Q: The target is TodT, a response regulator protein from Gimesia, and the binder is a small helical protein. What are the two starting sequences?

A: Target sequence: MNMDNLFPDIFLIDDDDAIRNSTSALLNSQGISVIQFNSAEDFLSRTDNTIRGCVISDFHMKEGLNGIDLLKRMQMSDYQLPVIIISGSLTEPDKVEAIASGAYAILEKIDLPQCLLKLINAALNETG
Starting binder sequence: SVKEKLLEILEEARRDGISEEYYERVRSIIVESGSPKEIKRRIKELAKEPHLPPDIDLYFNIMVARLQ

The two are predicted to dock like this:
């Protein structure tokens, strides 16, 4: 049975278990369900370009692909949803490259608790 | 410095509604501890306390991540 769903999916990618879980709990407290991934590779292997919603990805992941690698892979695979990059200490060149690679926005970790939901809503409205 | 950056995060949490009890406890940990390793340990213990508001729990884990 197909049912129209007005609640978009949120895909959260972060290899820091504590940050990933507390970010998800924050969004859950606002009524937003989150699909969690602990690596860019896990996300890419379990999804394809038919997903809709918003991706939130940390930039620095200990092993494997970083956030810019993810953006480039999603572009090459023709994904059609906004990506918000979370940064703790990105250089200005890294920020420029992330935007050039298709990031909707970059959000500093200190701003996560206050700004993430507003930024998600902005991203969804601009692509909706 | 590391302590200055942690205090910035704590002030953001204060603007976001952290209780005065948690504010004072975290401030004391940052200012009075002798090492970043001890600050990390003590904030991680605070983040495990039950009934933390999700945004406050997130602030604590952001502080911990800064110390890695």
């Amino acid at each position: 049975m197909n049912m129209d769903n007005l609640f978009p999916d949120i895909f959260l990618i972060d290899d820091d278990d504590a940050i990933r879980n507390s970010t998800s709990a924050l969004l859950n407290s606002q009524g937003i369900s989150v699909i969690q991934f602990n690596s860019a590779e896990d996300f890419l292997s379990r999804t394809d370009n038919t997903i809709r919603g918003c991706v939130i990805s940390d930039f620095h992941m200990k092993e494997g692909l970083n956030g810019i690698d993810l953006l480039k892979r999603m572009q090459m695979s023709d994904y059609q949803l906004p990506v918000i990059i979370i940064s703790g200490s990105l250089t200005e060149p890294d920020k420029v490259e992330a935007i050039a690679s298709g990031a909707y926005a970059i959000l500093e970790k200190i701003d996560l608790p206050q700004c993430l939901l507003k930024l998600i809503n902005a991203a969804l409205n601009e692509t909706g | 410095s590391v302590k200055e950056k942690l205090l910035e995060i704590l002030e953001e949490a204060r603007r976001d509604g952290i209780s005065e009890e948690y504010y004072e406890r975290v401030r004391s940990i940052i200012v009075e501890s002798g090492s970043p390793k001890e600050i990390k340990r003590r904030i991680k213990e605070l983040a495990k306390e039950p009934h933390l508001p999700p945004d406050i729990d997130l602030y604590f884990n952001i502080m911990v991540a800064r110390l890695q």

Q: What does the site look like?

A: On the target, two helical stretches form most of it. One runs from Ala18 to Ser29, the other from Lys109 to Gln114, with Asp16 and Gly88 on nearby loops. Greasy residues (Ile19, Leu26, Ile110, Leu112, Pro113) sit among polar and charged ones (Ser22, Lys109, Asp111, Gln114). The binder meets this surface with its helices 1 and 4. Every structure and every binding outcome discussed here is computed, and nothing has been measured.

Q: Trial 1 makes two mutations, Ile9→Gly on helix 1 and Arg66→Lys on helix 4. What is the verdict?

A: Detrimental, and by a wide margin, in the prediction. In the working design, the binder's Ile9 rests against the target's Ile110, while Arg66 only grazes Gly88. The variant has no reliable predicted placement, so its contacts can't be read. Glycine has no side chain to cover Ile110, which probably contributes, but the pair isn't separated. The working design stays as it was.

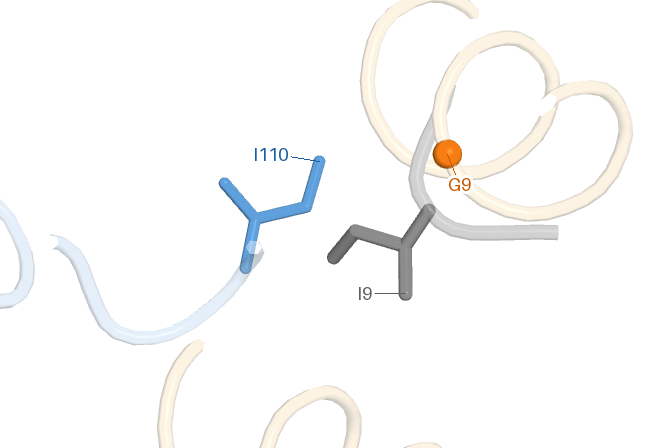
Ile9→Gly laid onto the earlier design's pose, with the old side chain in gray, the new one in orange and the target's Ile110 in blue. Each close-up shows one of several predicted models, with close polar atoms joined by dashes; the discussion ignores those that don't recur across predictions.

Q: Trial 2 is Leu58→Glu, on helix 4. How should it rank against the working design?

A: Far below it, by prediction. Leu58 nestles among the target's Ile19, Ser22, Leu112 and Pro113. With glutamate there, the model no longer places the binder dependably. The likely reason is that a negative charge is poorly suited to a largely greasy pocket. Leu58 is kept.

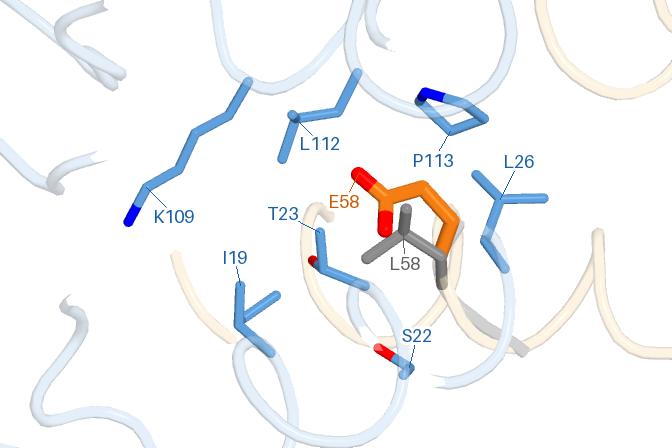
Leu58→Glu laid onto the earlier design's pose, near the target's Ile19, Ser22, Leu112 and Pro113.

Q: Trial 3 combines Tyr22→Leu on helix 2 with Ala65→Ser on helix 4. Does the variant gain or lose affinity?

A: It gains affinity, according to the prediction. The contacts say little about why. Residue 22 has no lasting contact with the target before or after, and residue 65 merely brushes Asp16 in both versions. Elsewhere, the binder's Arg66 side chain picks up a hydrogen bond to the backbone of Gly88. Neither mutation can be credited alone, but Leu22 and Ser65 both enter the working design.

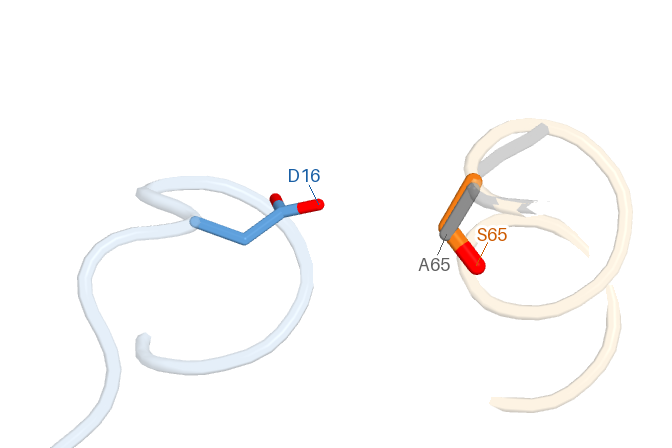
Ala65→Ser beside the target's Asp16.

Q: Trial 4 is Ser65→Tyr, at the position just changed. What is the verdict?

A: Detrimental, as predicted, though not drastically so. Ser65 makes only a light contact with Asp16, whereas Tyr65 lies against Ile19 and Lys109. More contact does not bring a better ranking here, perhaps because so large a side chain crowds its surroundings. Ser65 stays.

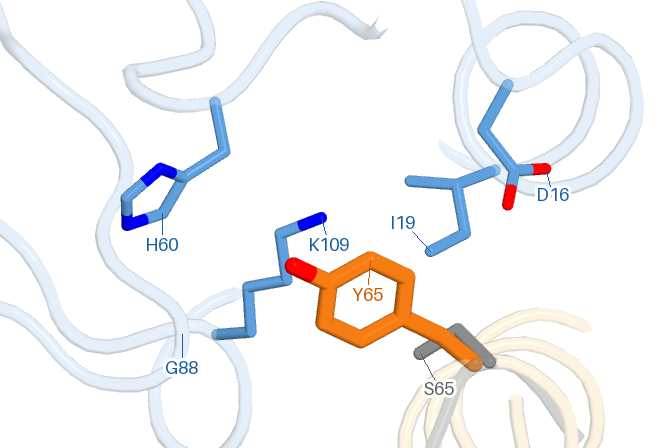
Ser65→Tyr, with the target's Asp16, Ile19, Gly88 and Lys109 among the residues drawn.

Q: Trial 5 changes two neighbors on helix 4, Asn61→Leu and Ile62→Val. Where does it rank?

A: Far below the working design, in the prediction. Asn61 touches Ala18 and Ile19 and hydrogen-bonds to Ser22; Ile62 covers Ile19, Lys109, Leu112 and Pro113. The variant's pose is too uncertain to show what replaces those contacts. Leucine can't make the side-chain hydrogen bond that asparagine can, a plausible part of the loss, but the share due to valine is unknown. Both original residues remain.

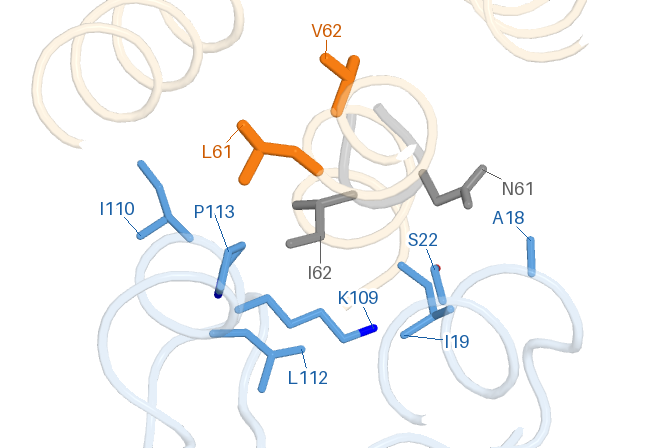
Asn61→Leu and Ile62→Val laid onto the earlier design's pose, near the target's Ala18, Ile19, Ser22 and Lys109.

Q: Trial 6 makes three mutations: Glu8→Leu and Ile9→Phe on helix 1, and Ile62→Thr on helix 4. Is affinity gained or lost?

A: It loses affinity, heavily, by prediction. Glu8 and Ile9 both lie against Ile110, and Ile62 spans Ile19, Lys109, Leu112 and Pro113. The model finds no trustworthy arrangement for the triple variant. Threonine is smaller and more polar than isoleucine, so it may cover that greasy patch less well, yet the three changes can't be told apart. None is adopted.

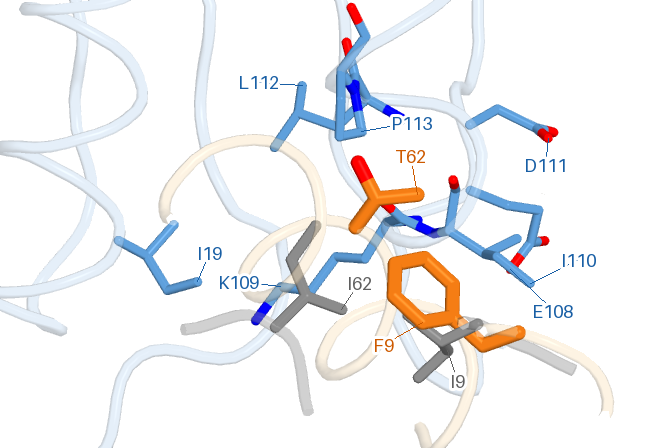
Ile9→Phe and Ile62→Thr laid onto the earlier design's pose, near the target's Ile19, Lys109, Ile110 and Pro113.

Q: Trial 7 brings together Glu12→Arg on helix 1 with Asp57→Glu and Leu58→Ile on helix 4. What is the verdict?

A: Beneficial, the prediction says. Glu12 touches Ile110 but sits close to Asp111, a like charge. Arg12 keeps the Ile110 contact and forms a salt bridge with Asp111, so swapping repulsion for attraction is a reasonable explanation. Glu57 also rests more firmly on Ser22 than Asp57 did, while Ile58 gives up Ile19 and reaches Leu26. The trial doesn't divide the credit, and all three mutations are carried forward.

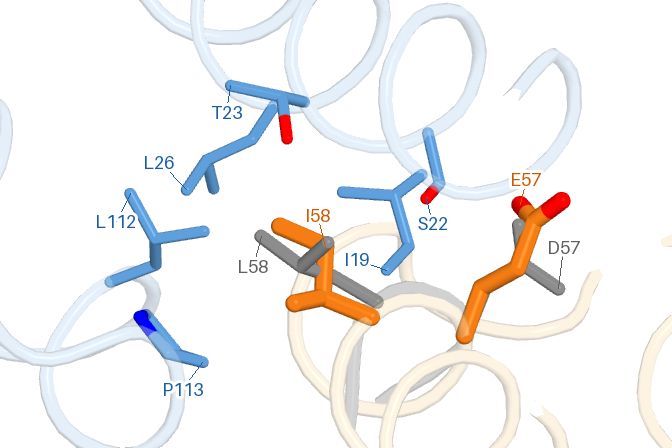
Leu58→Ile and Asp57→Glu, near the target's Ile19, Ser22, Leu26 and Pro113.

Q: Trial 8 is Ile58→Leu, which restores the original residue beside the new Arg12 and Glu57. How does it rank?

A: Above the working design, in the prediction. Leu58 lets go of Leu26 but recovers Ile19, keeping Ser22, Thr23, Leu112 and Pro113. Ile62 regains Ile19 and Pro113, and Glu8 again meets Ile110. Leucine's shape seems to suit this pocket better than that of isoleucine, an equally greasy residue. It also suggests that the previous gain came from Arg12, Glu57 or both, not from Ile58. Leu58 is back in the working design.

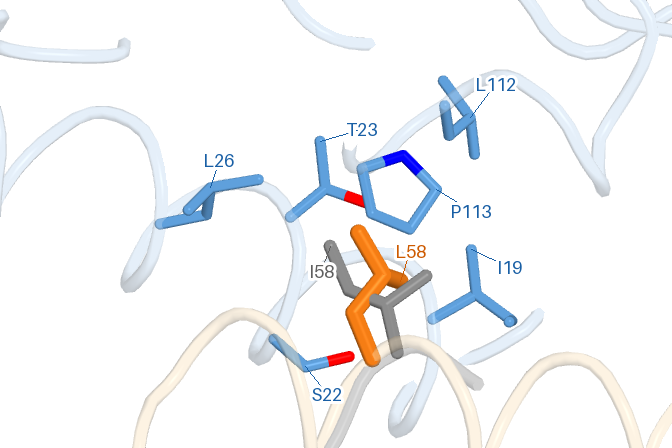
Ile58→Leu, near the target's Ile19, Ser22, Leu26, Leu112 and Pro113.

Q: Trial 9 pairs Leu58→Phe with Arg66→Glu, both on helix 4. Does affinity rise or fall?

A: It falls, by a large predicted margin. Phe58 holds on to Leu112 and Pro113 and adds Lys109, but loses Ile19, Ser22 and Thr23. Ile62 also loses Pro113. Residue 66 only skims Gly88 either way. The bulkier aromatic ring probably fits the pocket poorly, though the charge change at 66 isn't ruled out. Leu58 and Arg66 stay.

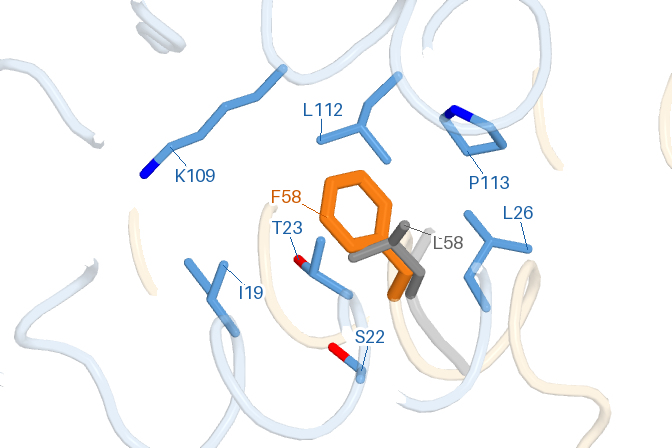
Leu58→Phe, near the target's Ile19, Ser22, Lys109, Leu112 and Pro113.

Q: Trial 10 is Tyr59→Phe, on helix 4. What is the verdict?

A: Detrimental in the prediction, but not severely. Both Tyr59 and Phe59 lie against Pro113, so the listed contacts don't explain the drop. The only chemical difference is the lost hydroxyl, which suggests that a polar group is useful here. Tyr59 is retained.

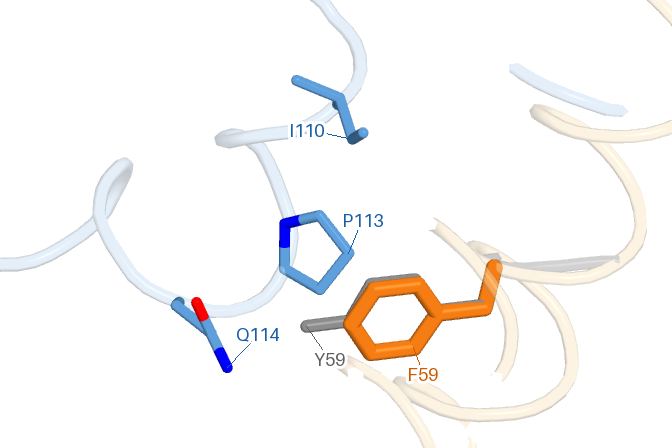
Tyr59→Phe, near the target's Ile110, Pro113 and Gln114.

Q: Trial 11 combines Glu8→Asp on helix 1 with Asp55→Leu and Leu58→Tyr on helix 4. Where does it rank?

A: Far below the working design, by prediction. Asp8 loses the contact with Ile110. Leu55 settles more fully on Leu26 and Pro113, and Tyr58 gains Lys109, including a hydrogen bond to its backbone, but gives up Ile19. Tyr59 gains Ile110 while Ile62 loses Pro113. The new contacts evidently don't compensate, perhaps because tyrosine is too large and polar for leucine's place. The blame can't be divided, and none of the three is kept.

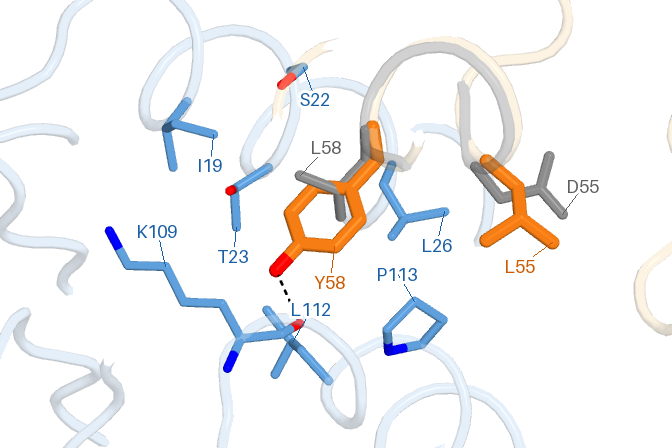
Leu58→Tyr and Asp55→Leu, near the target's Ile19, Leu26, Lys109 and Pro113.

Q: Trial 12 trims helix 4 with Glu57→Ala, Ser65→Ala and Arg66→Leu. Is affinity gained or lost?

A: Neither; predicted affinity is about unchanged. Ala57 has a weaker hold on Ser22 than Glu57, residue 65 still only brushes Asp16, and Leu66 loses the faint touch on Gly88. Tyr59 gains a hydrogen bond to Gln114, which may offset small losses. Together, these side chains look replaceable. The working design keeps Glu57, Ser65 and Arg66.

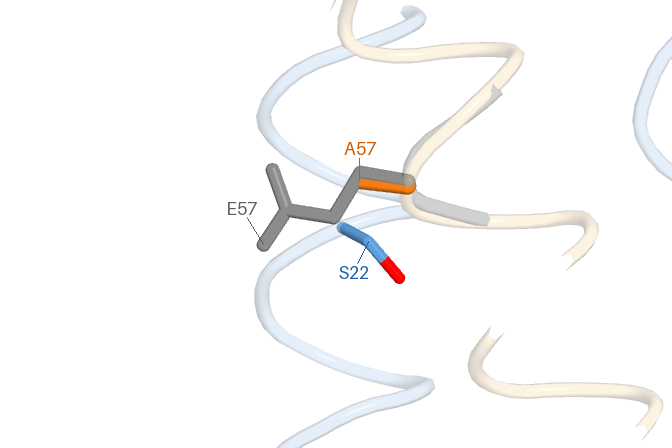
Glu57→Ala beside the target's Ser22.

Q: Trial 13 puts serine at two positions, Asp16→Ser on helix 1 and Arg66→Ser on helix 4. What is the verdict?

A: Beneficial, in the prediction. Ser16 keeps the hydrogen bond to Gln114 but has less other contact with it than Asp16, and Ser66 no longer reaches Gly88. Fewer contacts with a better ranking leave the gain unexplained, and the two changes aren't separated. Ser16 and Ser66 join the working design.

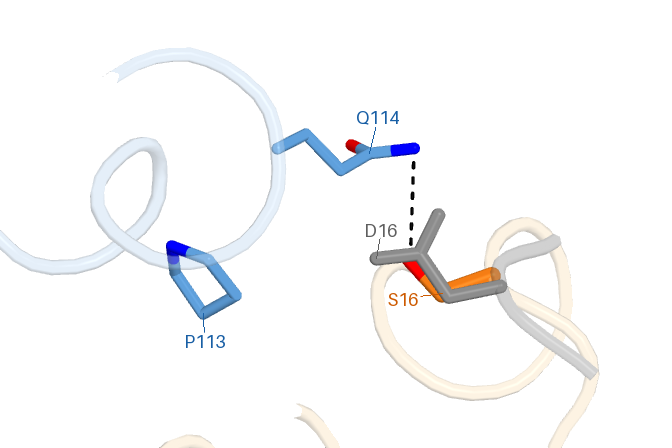
Asp16→Ser, near the target's Pro113 and Gln114.

Q: Trial 14 is Ile62→Tyr, on helix 4. How does it rank?

A: Far below the working design, as predicted. Ile62 covers Lys109 and Pro113; Tyr62 keeps Lys109 but trades Pro113 for Ile110. Nearby, Asn61 loses its contact with Ile19. The larger side chain probably disturbs a closely fitted part of the interface. Ile62 stays.

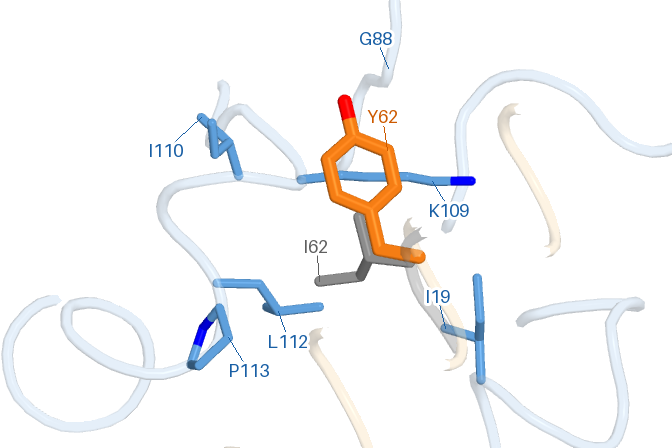
Ile62→Tyr, near the target's Ile19, Lys109, Ile110 and Pro113.

Q: Trial 15 introduces two lysines on helix 4, Asp55→Lys and Asn61→Lys. Does affinity rise or fall?

A: It falls sharply, according to the prediction. Asp55 has only slight contact with Leu26 and Pro113. Asn61 does more: it lies on Ala18 and Ile19, and hydrogen-bonds to Ser22 and to the backbone of Ala18. The variant can't be placed with confidence. Lysine's longer, charged side chain may be a poor stand-in for asparagine, but the two mutations were not tried separately. Both original residues remain.

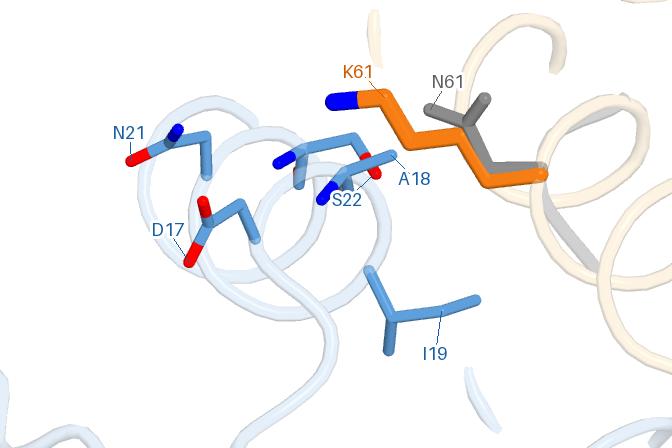
Asn61→Lys laid onto the earlier design's pose, near the target's Ala18, Ile19 and Ser22.

Q: Trial 16 changes three helix 4 residues: Glu57→Gln, Leu58→Lys and Ser65→Thr. What is the verdict?

A: Detrimental, and strongly so, in the prediction. Glu57 touches Ser22, Leu58 fills the space between Ile19, Ser22, Leu112 and Pro113, and Ser65 rests on Ile19. The variant yields no dependable pose. A positive charge in Leu58's greasy surroundings is a likely problem, though the other two changes aren't cleared. The working design is unchanged.

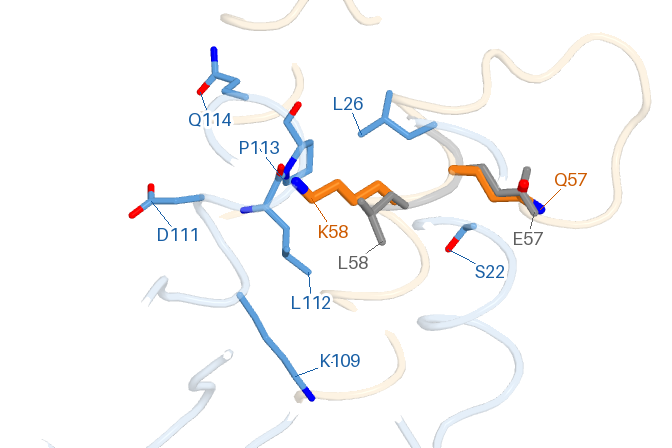
Leu58→Lys and Glu57→Gln laid onto the earlier design's pose, near the target's Ser22, Lys109, Leu112 and Pro113.

Q: Which design is best overall?

A: The one that emerged from trial 13. It differs from the start by Arg12, Ser16, Leu22, Glu57, Ser65 and Ser66, and is predicted to bind far better, with a confidently modelled interface.
Final binder sequence: SVKEKLLEILERARRSGISEELYERVRSIIVESGSPKEIKRRIKELAKEPHLPPDIELYFNIMVSSLQ

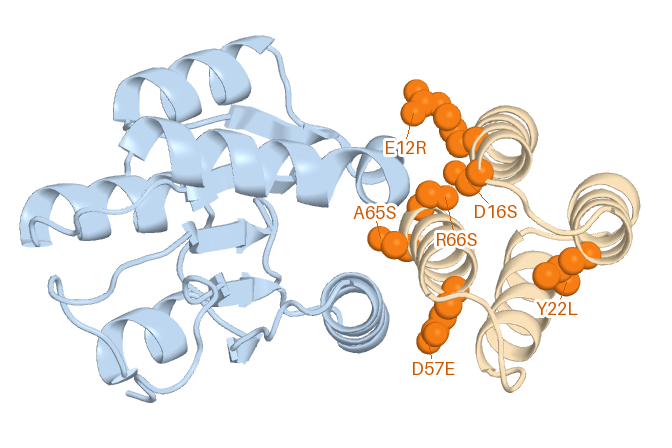
The whole final complex, with the target in pale blue, the binder in pale orange and the side chains that differ from the start as orange spheres.

Q: What does this target want from a binder?

A: The predictions favor a greasy core on helix 4. Position 58 wants leucine: glutamate alone fails badly, isoleucine ranks lower, and phenylalanine, tyrosine and lysine all appear in variants that fall far behind. Position 62 favors isoleucine; tyrosine alone is very costly, while valine and threonine fail only in company. Asn61 looks valuable for its hydrogen bonds beside Ala18 and Ser22, though its replacements were never isolated. Tyr59 is preferred over phenylalanine.

On helix 1, Ile9 suits Ile110, with glycine and phenylalanine both found in failing combinations. Arginine at 12 makes sense opposite Asp111, but its benefit isn't isolated. Serine at 16 can keep the hydrogen bond to Gln114.

Position 65 favors something small over tyrosine, and position 66 seems not to need a long side chain. Above all, the predictions advise against putting charge or extra bulk into the pocket around Leu58, and against counting contacts as proof of better binding.